# Minibinder mutations at the CGI121 interface

Target, the Komagataella EKC/KEOPS complex subunit CGI121: MTTLVLPQFPETKILIAQYQNVKNARTIREELIKGNLQFNYAFINAETVASETHLNSAIYRTLINHKNKTMKAKTLHSELIFNLSPFKNIMDAFKKFGIADECSNIIVVRISGDGETEPEIGNLDSVVEGERTEEPIGLHCSTALVKKIFKLNGLRDDLDLSTLISGSIQLR

Starting minibinder: SISEAIEEVYKYAAEFLLGFMFFRDKESYKRFVRKAIRQVRRFLRRLRREARRNPSDSEEYRYLIRQLEKFLRFLEALA

In silico complex, binder last:
Amino acid sequence: MTTLVLPQFPETKILIAQYQNVKNARTIREELIKGNLQFNYAFINAETVASETHLNSAIYRTLINHKNKTMKAKTLHSELIFNLSPFKNIMDAFKKFGIADECSNIIVVRISGDGETEPEIGNLDSVVEGERTEEPIGLHCSTALVKKIFKLNGLRDDLDLSTLISGSIQLR
Amino acid sequence: SISEAIEEVYKYAAEFLLGFMFFRDKESYKRFVRKAIRQVRRFLRRLRREARRNPSDSEEYRYLIRQLEKFLRFLEALA
Repeated sequence: MTTLVLPQFPETKILIAQYQNVKNARTIREELIKGNLQFNYAFINAETVASETHLNSAIYRTLINHKNKTMKAKTLHSELIFNLSPFKNIMDAFKKFGIADECSNIIVVRISGDGETEPEIGNLDSVVEGERTEEPIGLHCSTALVKKIFKLNGLRDDLDLSTLISGSIQLR
Repeated sequence: SISEAIEEVYKYAAEFLLGFMFFRDKESYKRFVRKAIRQVRRFLRRLRREARRNPSDSEEYRYLIRQLEKFLRFLEALA
């Protein structure tokens, strides 16, 4: 588990956690659809996140869009999932980058609310049936999948994929 | 080539975002944004020329140009 604070947003704390061998992805997805506040996190398919840089870029874009009142999604966590993606359609972003029923490796992000001094991990451990891990962000990324999604197949194989994906989402 | 253009533009956008995340000072942040606006305008002029010189890749160049035009609007809103 990592706590991140971006310098331009010093009062916003971001919890980043990873889970492997997740057994209840379908339940999590159903509770998200119901709007259950116990599940108010971004639950992200780990296969679609190329690196810490990719994730942090999406988080930063989310906070900028929130500050400027230019978010396309209704919530910060929904906007984060949208900003991980190159898609113009929010539902396409949720379908590809959000938790799916068969996900076993997920990244979970909590962006702090008002008065929250430290994001709590205890509730998250109670709603995710899986093993919390401290692996590097991007370990579970499917290179073939993200190259297809971000339309990078025509580029040289020696290019820094993480950098190109981060640029692609910034240019969306 | 279009591949070189994509690499260069995407790399710049990523480097902008990385630098932007670490600014602490409002005036330094605005100067950084204004510099980025000038660089993106320079990219747009160059890519429009390259698109005309490479009709077989025109659709790919047009997509990249549209991406940069959106980025320019985003930067202008930050300035």

The target site combines helical residues from T53 to N68 and from S162 to L171 with loop residues, including L6, P7, Q8, L155, R156 and R172. The binder meets it mainly through helices 1 and 3. All structures and binding effects here come from computation, not experiment. Mutations are always in the binder, and each mutant is built on the baseline, the best design so far.

## Helix 1 and its neighbors

The mutant Y10N, A13H, M21L, Y29W is predicted to be affinity-reducing. In the baseline, helix 1 lays Y10 against target L164, S168 and L171, A13 against target G167, Q170 and L171, and M21 against target N56 and Y60. Binder Y29, in helix 2, only grazes target Q8. The mutant cannot be placed reliably, so lost packing at position 10 and crowding at 13 are only possible causes.

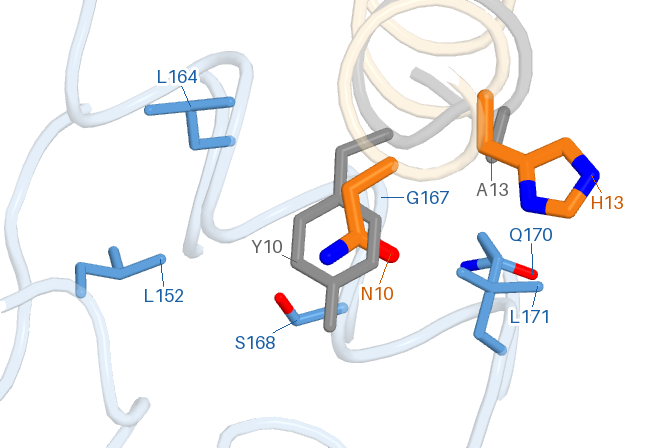
Binder Y10N and A13H near target L164, G167 and L171, with old side chains gray, new ones orange and target residues blue. Only one of the repeated predictions is pictured each time, with dashes for its possible hydrogen bonds; the description keeps to bonds found in a majority of the models.

With I6M, F23Q, Y29H and L78R, modelled association is on par with the baseline. Binder M6 gives up packing on target L155, while H29 gains a hydrogen bond to target Q8. Binder loop position 23 and helix 3 position 78 stay marginal. Gains and losses may cancel, and the baseline stands.

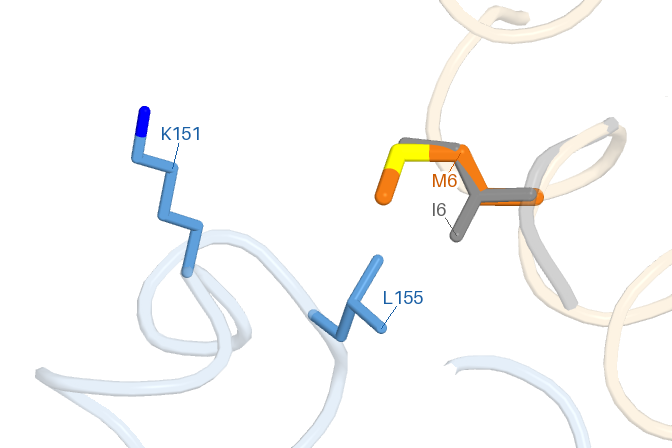
Binder I6M near target K151 and L155.

If the binder takes on S3N, its predicted engagement is preserved. Serine, near the start of helix 1, only brushes target G154 and L155. The longer asparagine hydrogen-bonds to the G154 backbone and packs on L155, but these edge contacts seem to add little, and it is not kept.

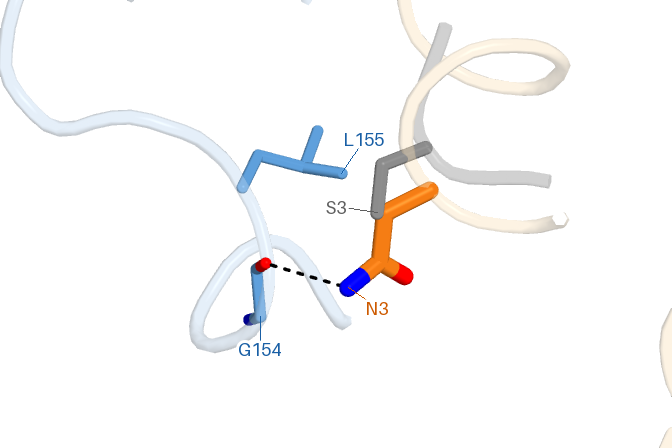
Binder S3N beside target G154 and L155.

The pair Y10H, F71L is computed to be affinity-reducing. Both original rings pack on target L171, Y10 from helix 1 and F71 from helix 3. No reliable complex emerges, perhaps because the smaller replacements cover that leucine poorly.

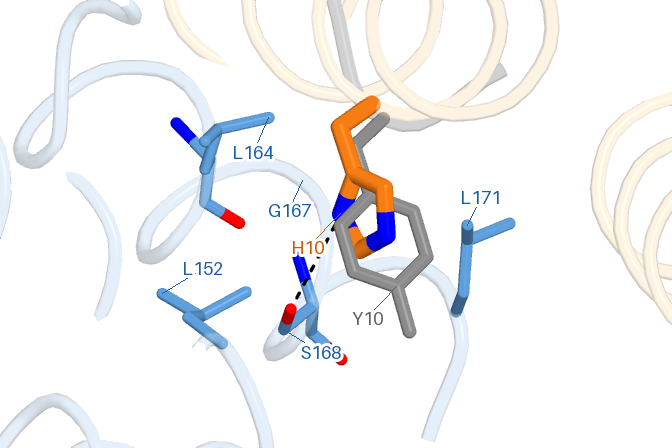
Binder Y10H near target L164, S168 and L171.

## Around target Y60 and I64

For the binder carrying L17Q and F20R, predicted association matches the baseline, which stays. Both helix 1 positions still pack on target Y60. Binder Q17 adds a hydrogen bond to the target S57 backbone, and R20 adds one to Y60 while retaining its backbone bond to target Q8. Long polar side chains can apparently supply enough nonpolar surface here.

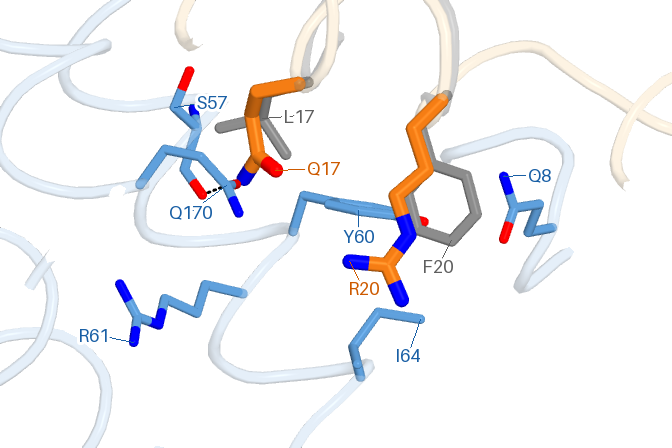
Binder L17Q and F20R among target Q8, S57, Y60 and Q170.

With L78A, engagement is expected to be preserved. This leucine at the end of helix 3 only skims target I64 and N68, so alanine, which makes no lasting contact, has little to lose. The baseline keeps leucine.

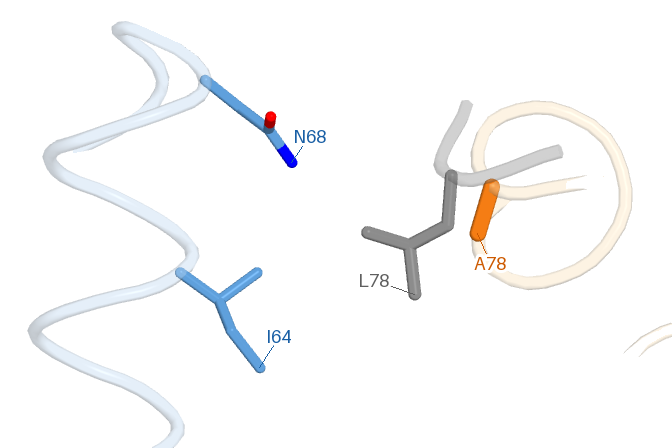
Binder L78A near target I64 and N68.

## The loop after helix 1

F23M is predicted to be strongly affinity-enhancing, and it becomes the baseline. Phenylalanine grazes target P7 and Q8, and methionine only P7, so direct contacts do not explain the gain. Elsewhere, binder K11, M21 and F22 gain packing on target T163, S57 and L6 respectively, while A13 loses some. The flexible side chain may let helix 1 settle differently.

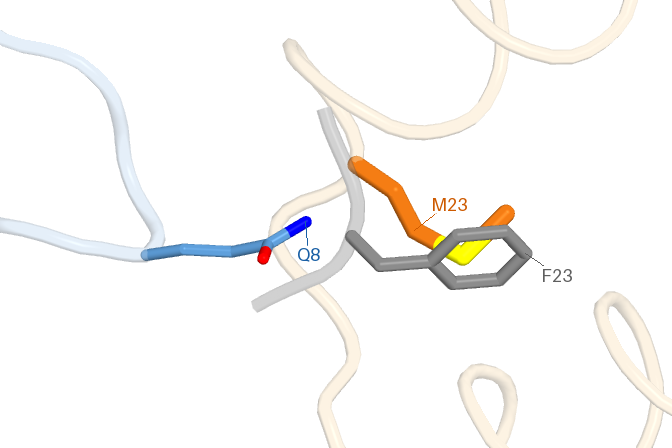
Binder F23M near target Q8.

## The target's C-terminal helix

For the mutant Y10L, Q67L, K70R, F74H, modelled association is strongly disfavored relative to the baseline. Binder L10 keeps target L164 but loses S168 and L171. In helix 3, L67 nearly loses target L171, H74 leaves target R61, and R70 hydrogen-bonds to the target R172 backbone. The combined loss of packing plausibly outweighs that bond.

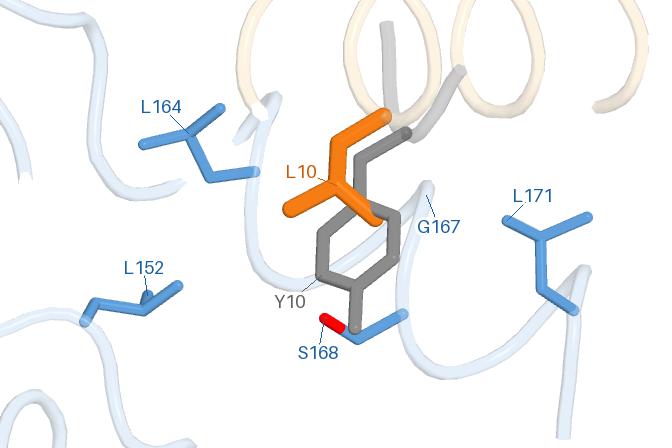
Binder Y10L near target L164, S168 and L171.

If the binder takes on E7M, Y10Q, F20V and K70A, its predicted engagement is impaired. Binder M7 cannot form glutamate's salt bridge to target R156. Binder Q10 packs on target G167 and L171 but loses L164 and S168, V20 loses packing on target Q8, and A70 no longer reaches target R172. No single loss can be blamed.

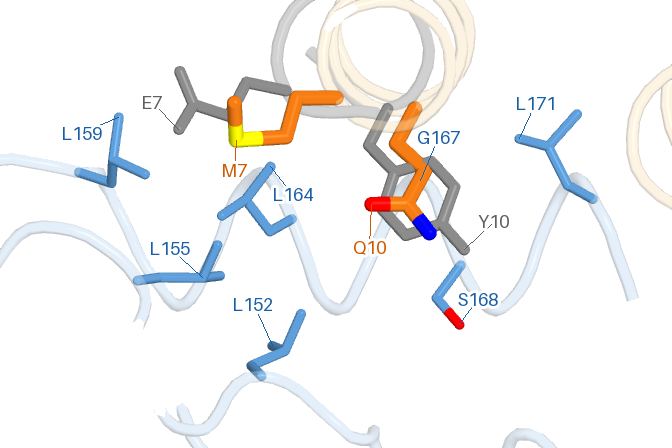
Binder Y10Q and E7M near target L159, L164 and L171.

The helix 3 pair Q67R, A77R is computed to be affinity-enhancing and joins the baseline. Binder R67 retains glutamine's packing on target L171 and adds hydrogen bonds to the side chain and backbone of target S168. Binder R77 makes glancing contact with target N68 and T70, where alanine had nothing stable. Arginine's reach and hydrogen-bond donors at 67 offer the likelier explanation, though neither mutation is tested alone.

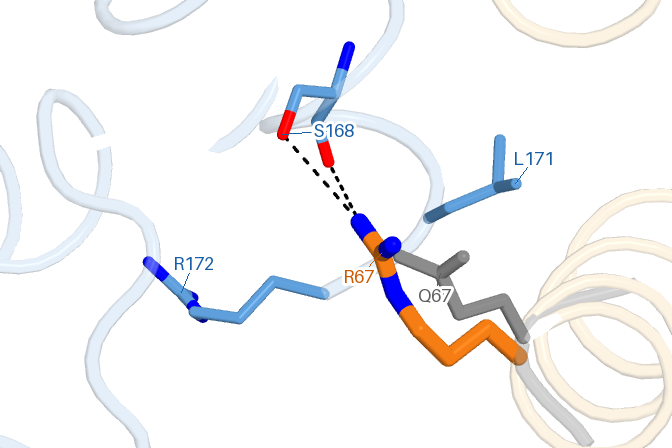
Binder Q67R beside target S168, L171 and R172.

## The middle of helix 1

For the binder carrying K11V, A14G, L18Q and F20V, predicted association is favored over the baseline, and all four are carried forward. Binder L18 has no stable partner, whereas Q18 packs on target T53 and hydrogen-bonds to target T163, S166 and the S162 backbone. An amide suits this hydroxyl-rich patch, and G14, which withdraws from T163 and S166, may make room for it.

Binder V11 shifts from target T163 to L159, V20 keeps the backbone bond to target Q8, and E7 trades its salt bridge for a bond to the target R156 backbone. Since F20V also appears in a losing mutant, the credit stays with the set.

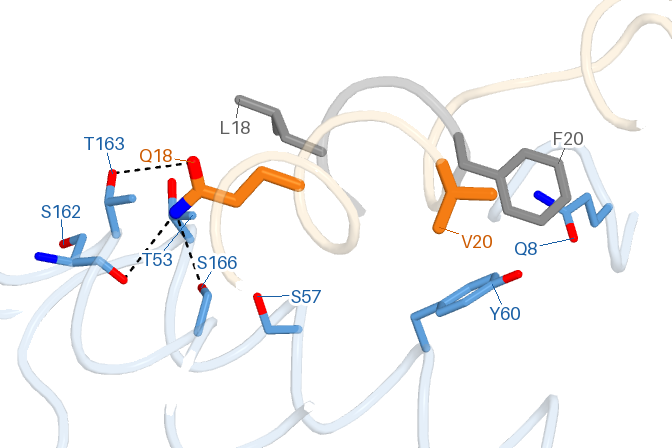
Binder L18Q and F20V with target Q8, T53, Y60, S162, T163 and S166.

With L17Y, Y63W, R67Y and F74Q, engagement is expected to be severely impaired. Binder Y17 loses leucine's packing on target S57, R61 and S166, suggesting that the ring fits poorly. Binder Q74 exchanges packing on target R61, I64 and Q170 for a hydrogen bond to R61. Binder W63 loses a faint contact with target K88. Binder Y67 bonds to that lysine but drops the bond arginine now makes to the target R172 backbone.

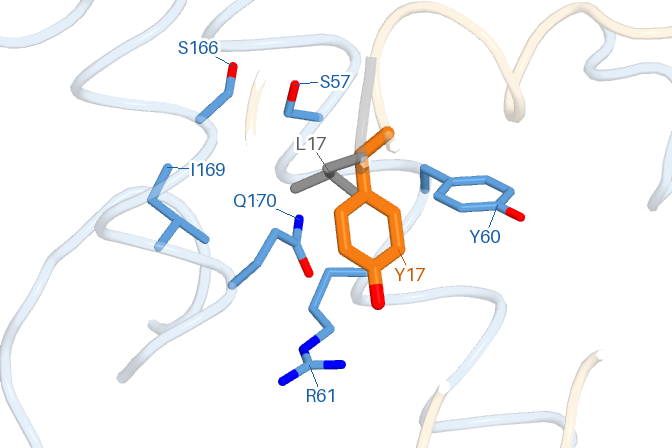
Binder L17Y among target S57, Y60, R61, S166 and Q170.

## The ends of helix 1 and nearby positions

The pair I6H, F22A is predicted to be affinity-neutral and is not kept. Binder H6 packs on target L155, which isoleucine now only brushes, while A22 loses phenylalanine's packing on target L6. These effects may be minor or may offset each other.

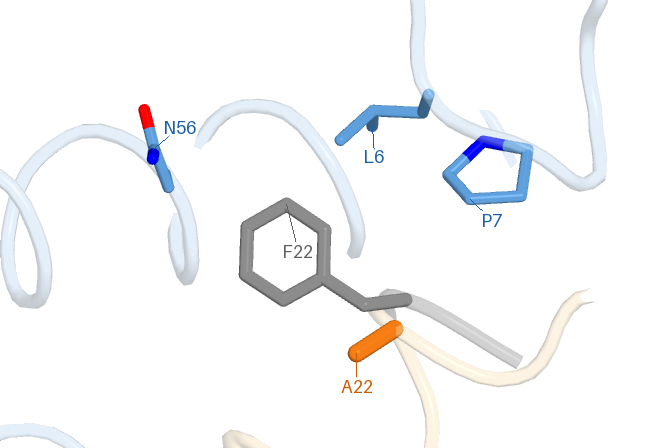
Binder F22A near target L6, P7 and N56.

For the binder carrying S3D, computed association is level with the baseline, which stays. Aspartate only grazes target G154 and L155, where serine has no lasting contact, so the charge seems to find no useful partner.

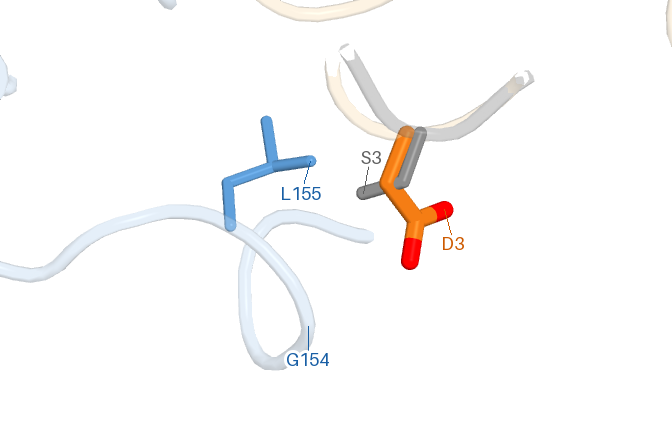
Binder S3D near target G154 and L155.

If the binder takes on S3N, L17I, Y29K and L68V, its predicted engagement is preserved, leaving the baseline unchanged. Binder N3 again bonds to the target G154 backbone, K29 packs on target Q8 as tyrosine does, and V68 in helix 3 packs more closely on target L171. These gains may be offset as binder I17 loses target R61 and S166 and binder Q18 loses part of its hydrogen bonding.

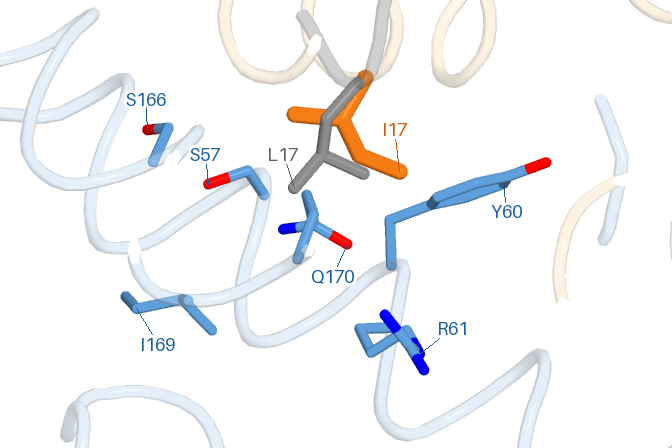
Binder L17I among target S57, Y60, R61 and Q170.

## The whole interface

The best design carries K11V, A14G, L18Q, F20V, F23M, Q67R and A77R. It has a confidently modelled interface and is predicted to bind far better than the start.

Final minibinder: SISEAIEEVYVYAGEFLQGVMFMRDKESYKRFVRKAIRQVRRFLRRLRREARRNPSDSEEYRYLIRRLEKFLRFLERLA

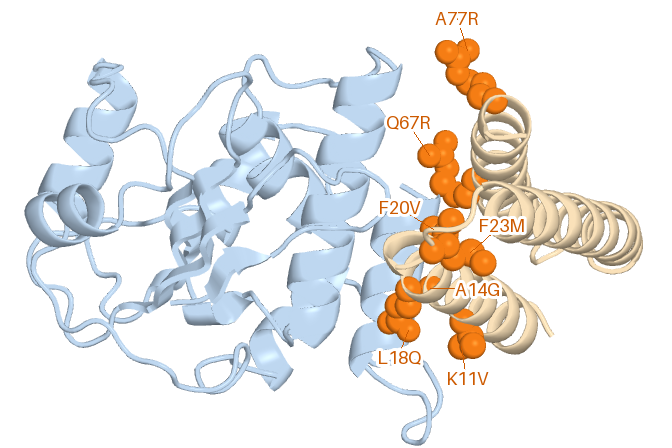
The final complex, with the target pale blue, the binder pale orange and side chains that differ from the start as orange spheres.

The predictions favor covering target L171 and Q170 with binder Y10, a small A13 and F71, and placing binder L17 against target Y60 and F74 against target R61 and I64. Around this packing, the best design sets binder Q18 by target T163 and S166, R67 and K70 by the target's C-terminal backbone, and E7 by target R156. Methionine is strongly favored over phenylalanine at binder position 23.

Binder position 20 accepts varied side chains, its bond to target Q8 coming from the backbone, and positions 3 and 78 appear permissive. The predictions argue against replacing binder Y10 or F74, or putting a ring at 17, although each of those changes is seen only alongside others.